# Mutating a minibinder against an Hpt domain-containing protein

The target is an Hpt domain-containing protein from Gammaproteobacteria.

Target sequence: MTSDQLLILPLLDKSVIQTMSNDVGADTCQQLSLLFIHELEQLLQKISLAIEQQQVSDVIDAVHILKNSAALYGAARLAWIASEIHEDTSYTTTELLQRSGDLVNIAQQTLFRYQAHFKDENKRKGFND

Starting binder sequence: MSLELAAEFQRRFLTQYRENGGKLNPAIIRRIRADIRQAMADQMNAEDKVDFEKIFDFFVKML

Computed backbone of the complex, before any changes:
Amino acid sequence: MTSDQLLILPLLDKSVIQTMSNDVGADTCQQLSLLFIHELEQLLQKISLAIEQQQVSDVIDAVHILKNSAALYGAARLAWIASEIHEDTSYTTTELLQRSGDLVNIAQQTLFRYQAHFKDENKRKGFND
Amino acid sequence: MSLELAAEFQRRFLTQYRENGGKLNPAIIRRIRADIRQAMADQMNAEDKVDFEKIFDFFVKML
């Protein structure tokens, strides 16, 4: 059940973040995660505008980019809904735009979750001295 | 590796991943690695090149 799968998936998969940190080092992991946060902010604005303007092709293009970026960084819930929208050819225009609104909600939650996770890391390192 | 270099690397990686139909077999992986390594060689110092290989391997693992 796709709806049930969505509710189970994490906004931020900590095991992916830990694997990235182990593989590339903590400083590089933080830089890549900041890149994801900035990209997510930009794509959110782009998708929201495309929905408002009912530009379905622009929504699909931006969602496709978001799908792959979310997968790289362990944003499992976001990656799943982005994949559903990108791969399901049975949506009417209205259904796709409505589901893309659900994606925007999940992307906003994902953004806050990643910002909170990496803001706490910065405080522990004392970057504000 | 600077955030600017990391952003360019990720953009290039995902573009080629998409152009190969979301497929990462050993031949495709070798081609993508070589293409990006060549395209960005002038922008990377020695430490960046080590970081490049580590990040590339991580991205392959995730996809």
């Amino acid at each position: 059940m796709t709806s049930d799968q969505l509710l189970i998936l994490p906004l931020l998969d900590k095991s992916v973040i830990q694997t990235m940190s182990n593989d590339v080092g903590a400083d590089t992991c933080q830089q890549l995660s900041l890149l994801f946060i900035h990209e997510l902010e930009q794509l959110l604005q782009k998708i929201s505008l495309a929905i408002e303007q009912q530009q379905v092709s622009d929504v699909i293009d931006a969602v496709h980019i978001l799908k792959n970026s979310a997968a790289l960084y362990g944003a499992a819930r976001l990656a799943w809904i982005a994949s559903e929208i990108h791969e399901d050819t049975s949506y009417t225009t209205t259904e796709l735009l409505q589901r893309s609104g659900d994606l925007v909600n999940i992307a906003q939650q994902t953004l806050f979750r990643y910002q909170a996770h990496f803001k706490d890391e910065n405080k522990r390192k004392g970057f504000n001295d | 590796m600077s955030l600017e270099l990391a952003a360019e690397f990720q953009r290039r990686f995902l573009t080629q991943y998409r152009e190969n139909g979301g497929k990462l077999n050993p031949a495709i992986i070798r081609r993508i690695r070589a293409d990006i390594r060549q395209a960005m060689a002038d922008q990377m110092n020695a430490e960046d090149k080590v970081d490049f290989e580590k990040i590339f391997d991580f991205f392959v693992k995730m996809l």

Every structure and change in binding described here is computed rather than measured.

## Around target N68 and L72

Q: The starting binder is the first baseline. Its L14, in helix 1, rests against target N68 and L72. Does the mutation L14Q strengthen predicted binding?

A: Yes, it is predicted to strengthen binding, and this candidate becomes the baseline. Q14 keeps both contacts and adds a hydrogen bond to target S69. The amide probably gives that serine a polar partner, which leucine cannot offer.

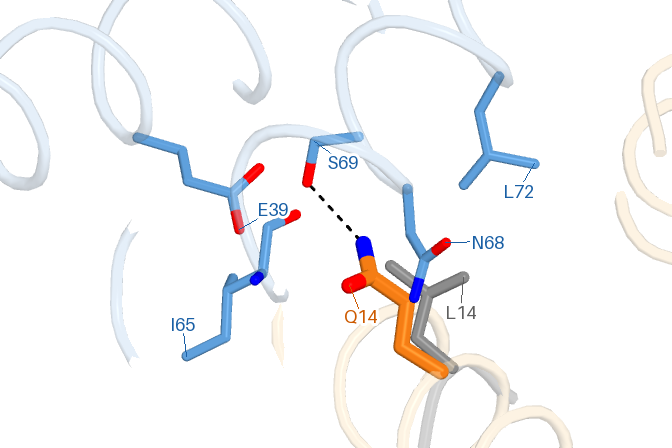
L14Q, with the old side chain in gray, the new one in orange, and target residues including N68, S69 and L72 in blue. Here and below, any dashes link polar atoms that lie close in one sampled model; the description keeps to bonds found in a majority of the models.

Q: Binder L63, in the C-terminal loop, touches target L72. Which direction does predicted affinity move with L63M?

A: Nowhere much, so the baseline stays. M63 reaches target N68 as well as L72, but the extra contact at the end of the chain seems to be worth little.

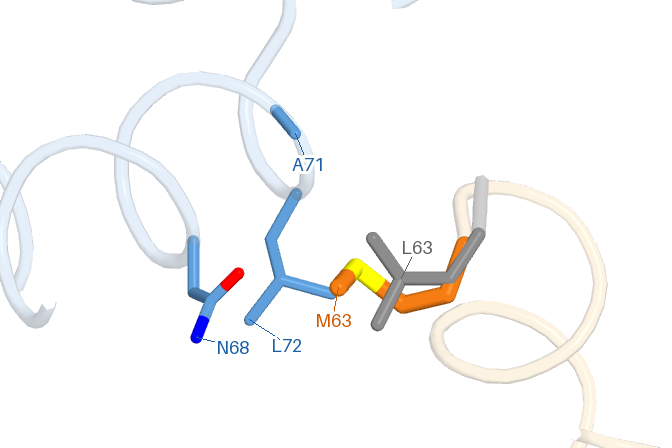
L63M beside target N68, A71 and L72.

Q: Binder Q10, in helix 1, lies against target L35, L72 and Y73 and hydrogen-bonds to E39, S69 and Y73. Binder F59, in helix 3, meets target L72. Up, down or flat: how does Q10A with F59H affect modelled binding?

A: Down, by a wide margin, and neither mutation is kept. The complex cannot be modelled reliably, so the new contacts are unknown. Alanine cannot make glutamine's side-chain hydrogen bonds, and histidine is a more polar neighbour for a leucine, so either could be responsible.

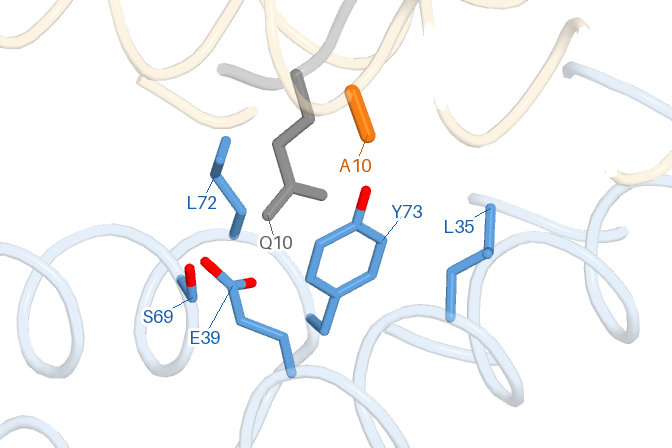
Q10A with target L35, E39, S69, L72 and Y73.

Q: Binder M62, in helix 3, sits against target V16 and L72. Would M62N be a step backward?

A: Yes, predicted binding worsens greatly, and M62 stays. N62 trades those contacts for hydrogen bonds to the backbone of target A71 and L72. These apparently cannot repay the loss of a long nonpolar side chain covering a hydrophobic patch.

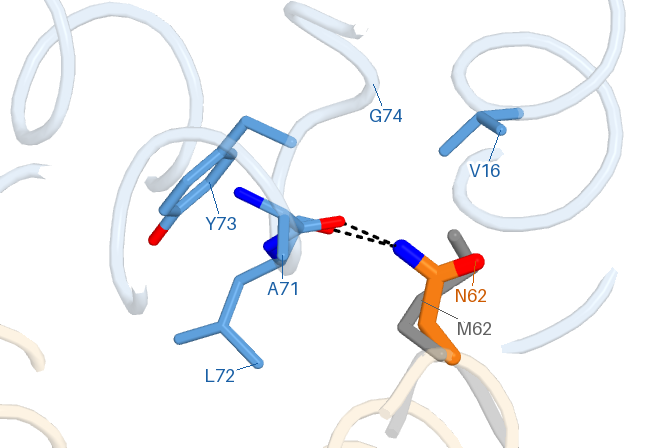
M62N near target V16, A71 and L72.

## Along the target from T19 to E39

Q: In helix 1, binder A6 only grazes target L32 and L35, while binder Q10 contacts target L35, L72 and Y73 and hydrogen-bonds to E39, S69 and Y73. Does A6I with Q10Y give the target a stronger partner than the baseline?

A: No, a much weaker one is predicted, and the candidate is dropped. I6 meets target Q31, L32 and L35, and binder F59 gains target L32. Y10 keeps the old packing and also leans on target E39, but loses the hydrogen bond to Y73. That loss, or crowding by the larger side chains, may outweigh the added contact.

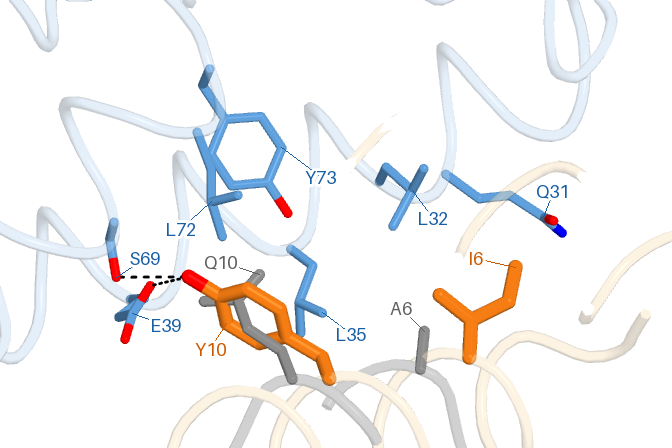
A6I and Q10Y among target Q31, L32, L35, E39 and Y73.

Q: Binder K61, in helix 3, forms a salt bridge with target D23. What verdict would you give K61L?

A: Strongly unfavourable; computed binding falls, and K61 stays. L61 only brushes target T19 and D23. The likely cost is the salt bridge, since leucine has no positive charge to offer the aspartate.

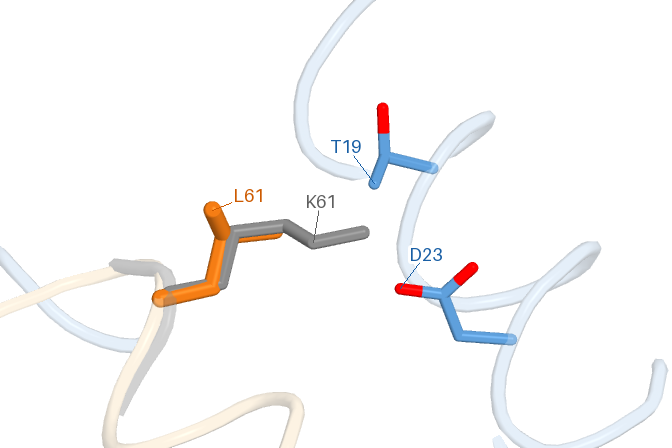
K61L opposite target T19 and D23.

Q: Binder Q14 touches target N68 and L72 and hydrogen-bonds to S69. Binder F58, in helix 3, covers target T19 and M20. Does Q14D with F58S strengthen binding?

A: No, predicted binding gets far weaker, and the baseline holds. D14 puts a negative charge near target E39, and S58 scarcely reaches target M20, D23 and V24. Binder M62 gains target T19, while binder Q10 loses target L35. Charge repulsion and the missing aromatic ring are both plausible causes, and this candidate does not separate them.

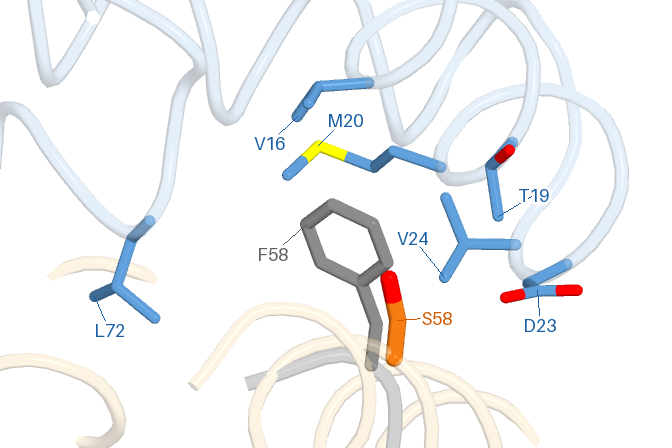
F58S with target T19, M20, D23 and V24.

Q: Binder L3, early in helix 1, leans on target L35, and binder K61 pairs with target D23. Which direction does affinity move with L3D and K61R?

A: Downward in the prediction, so both are discarded. R61 keeps the salt bridge and adds target T19. D3 and the backbone of binder S2 hydrogen-bond to target Q31, but position 3 no longer covers target L35, and binder Q10 loses its packing against target L35 and L72. Reduced nonpolar contact is a reasonable suspect, though the arginine cannot be cleared.

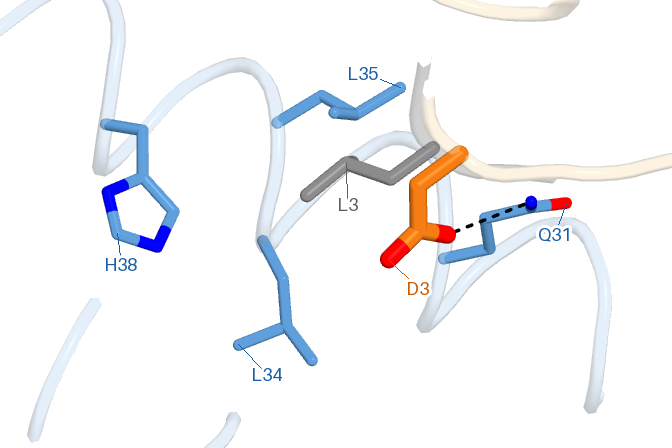
L3D near target Q31, L34, L35 and H38.

## Between target T28 and Y73

Q: Binder A6 makes only glancing contact with target L32 and L35, and binder F59 rests on target L72. Up, down or flat: how does A6M with F59W affect modelled binding?

A: Up, and both mutations join Q14 in the baseline. M6 lies along target T28, Q31 and L32, while W59 keeps target L72 and hydrogen-bonds to Y73. Binder L3 lets go of target L35. Flexible methionine may fill space that alanine leaves empty, and tryptophan adds a hydrogen-bond donor while staying aromatic, but their separate contributions are unknown.

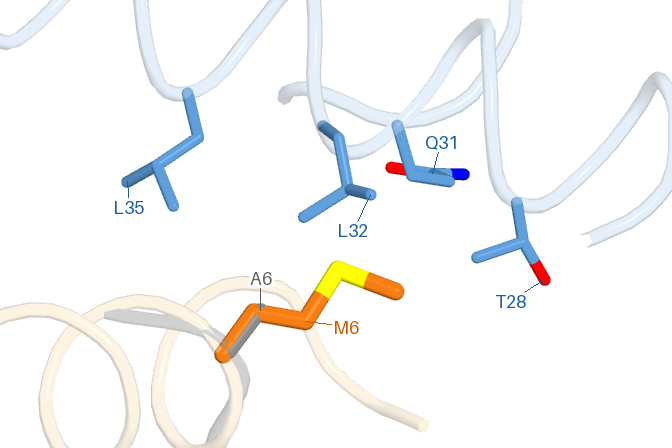
A6M alongside target T28, Q31, L32 and L35.

Q: Binder Q14 and W59 both touch target L72, and they hydrogen-bond to target S69 and Y73, respectively. Would Q14F with W59F be a step backward?

A: Yes, expected binding worsens sharply, and the baseline is unchanged. F14 contacts target N68 and L72, and F59 keeps target L72, but both hydrogen bonds vanish. Binder F58 gains target D23 and L72, while binder Q10 stops packing against target L72 and Y73. Nonpolar rings seem a poor substitute for the polar pairings here, although neither mutation is tested alone.

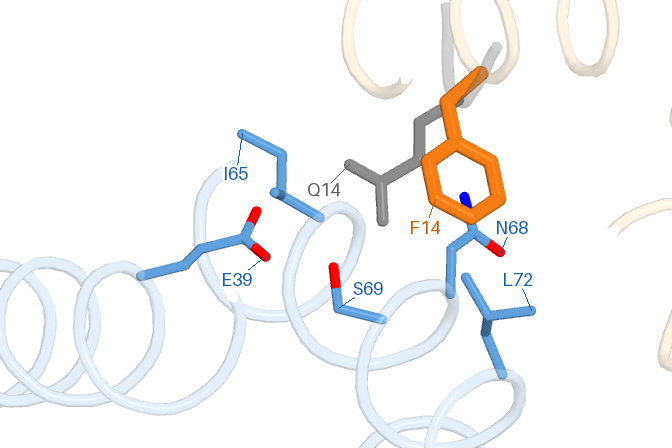
Q14F beside target N68, S69 and L72.

Q: Binder F13, in helix 1, just skims target L72, and binder F58 covers target T19 and M20. Does F13L with F58M give the target a stronger partner?

A: No, a far weaker one is predicted, and both phenylalanines stay. No trustworthy bound arrangement emerges, so contacts cannot explain the result. The rings may supply interface surface or support the binder's own fold.

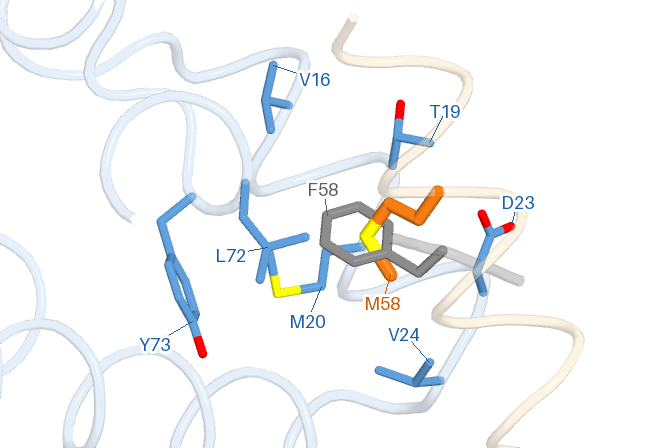
F58M with target V16, T19, M20 and D23.

Q: Binder F13 hardly reaches target L72, and binder D51, in helix 3, hardly reaches target T28. What verdict would you give F13Y with D51E?

A: Unfavourable; predicted binding drops steeply, and neither is adopted. Y13 contacts target N68 and L72 and hydrogen-bonds to N68, while E51 touches and hydrogen-bonds to target T28. These gains do not explain the drop. One possibility is that stripping water from the polar groups costs more than the new bonds return.

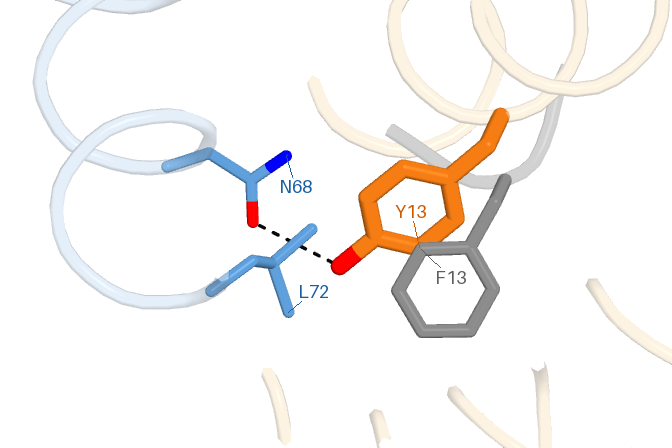
F13Y next to target N68 and L72.

Q: Binder M6 runs along target T28, Q31 and L32. Does M6F strengthen binding?

A: No, modelled binding gets much weaker, so M6 remains. F6 touches the same residues, and binder I55 gains target V24, but binder W59 loses its hydrogen bond to target Y73. The rigid ring may nudge the helices out of position where methionine can bend to fit. Branched isoleucine at position 6 also appears in a much poorer candidate, though paired with Q10Y.

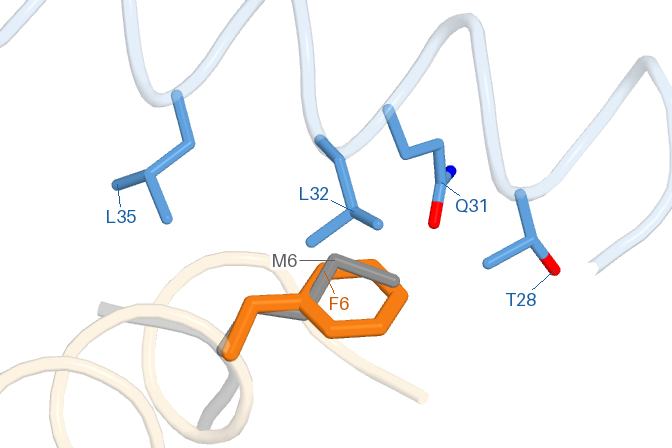
M6F against target T28, Q31, L32 and L35.

## The edges at target H64 and T28

Q: Binder R18, in helix 1, touches target H64, and binder G22, in the following loop, has no lasting target contact. Which direction does affinity move with R18M and G22D?

A: Upward in the prediction, and both enter the baseline. M18 contacts target H64 and I65. D22 rests on target H64, hydrogen-bonds to H64 and N68, and forms a salt bridge with K67. Removing a positive charge and adding a negative one probably suits this lysine-bearing patch, and methionine may suit the isoleucine, so the credit belongs to the pair.

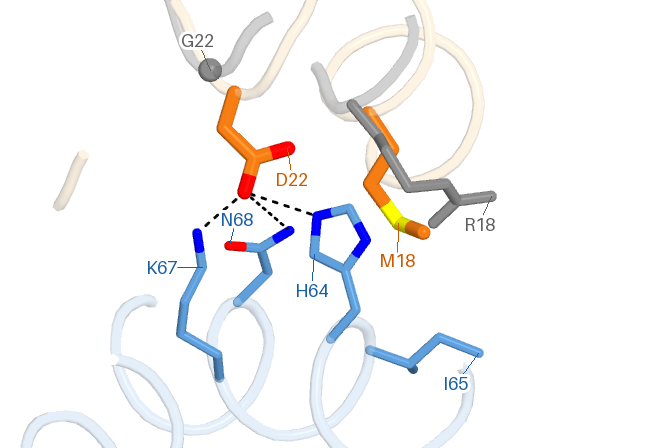
R18M and G22D with target H64, I65, K67 and N68.

Q: Binder D51 only brushes target T28. Up, down or flat: how does D51I affect computed binding?

A: Roughly flat, and D51 stays. I51 makes the same faint contact. Swapping a charged side chain for a nonpolar one with so little effect suggests that neither contributes much.

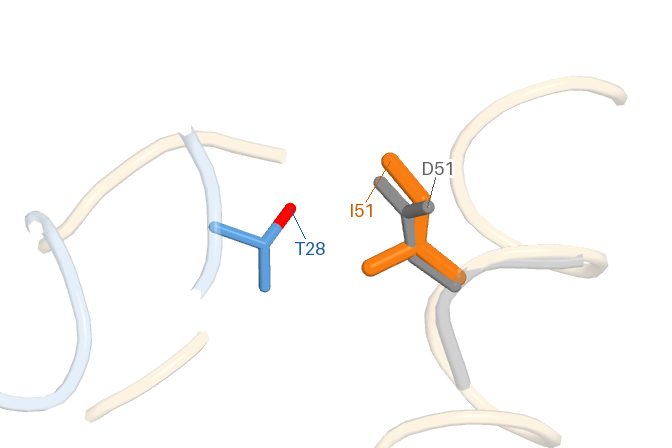
D51I near target T28.

Q: Binder D22 hydrogen-bonds to target H64 and N68 and pairs with K67, while binder D51 grazes target T28. Would D22W with D51S be a step backward?

A: Yes, predicted binding worsens greatly, and the baseline stands. W22 lies against target H64 and N68 without the hydrogen bonds or salt bridge, and S51 makes no consistent contact. Binder M18 loses target H64 and I65, and binder Q10 loses target L72. Because position 51 tolerates isoleucine, D22W is the likelier cause, though it is not isolated.

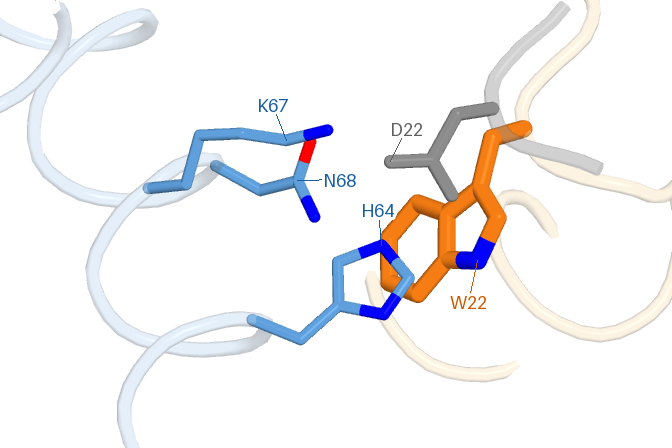
D22W beside target H64, K67 and N68.

## The whole interface

The best design carries A6M, L14Q, R18M, G22D and F59W, and is predicted to bind far better than the starting binder, with a confidently modelled interface.

Final sequence: MSLELMAEFQRRFQTQYMENGDKLNPAIIRRIRADIRQAMADQMNAEDKVDFEKIFDFWVKML

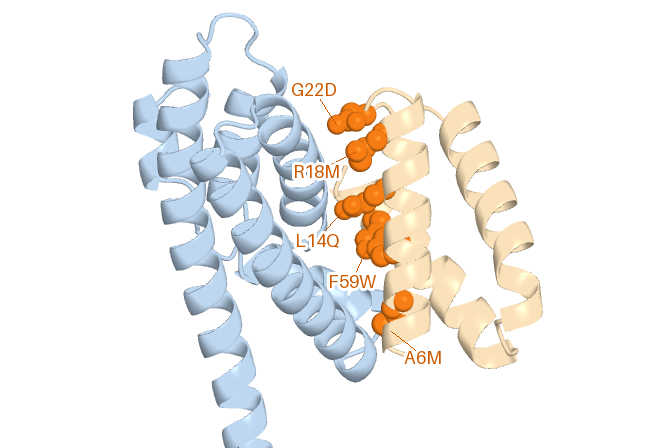
The final complex, with the target in pale blue, the binder in pale orange and the mutated side chains as orange spheres.

The predictions favor a binder that covers the target's nonpolar patches: flexible methionine at position 6 against target T28, Q31 and L32, methionine at 18 against target H64 and I65, phenylalanine at 58 over target T19 and M20, and methionine at 62 against target V16 and L72.

They also favor well-placed polar partners: glutamine at binder position 10 for target E39 and Y73, glutamine at 14 for target S69, tryptophan at 59 for target Y73, aspartate at 22 for target H64, K67 and N68, and a positive charge at 61 for target D23. Single mutations support the choices at 6, 14, 61 and 62, while the rest depend on paired changes.

In the binder, the predictions argue against phenylalanine at 6, a short polar residue at 62 and removing the charge at 61. Less certainly, they discourage an acid at 3 or 14, a bulky ring at 22, and replacing Q10, F13 or F58. Added contacts alone are a poor guide, especially when they displace an existing hydrogen bond, salt bridge or hydrophobic contact.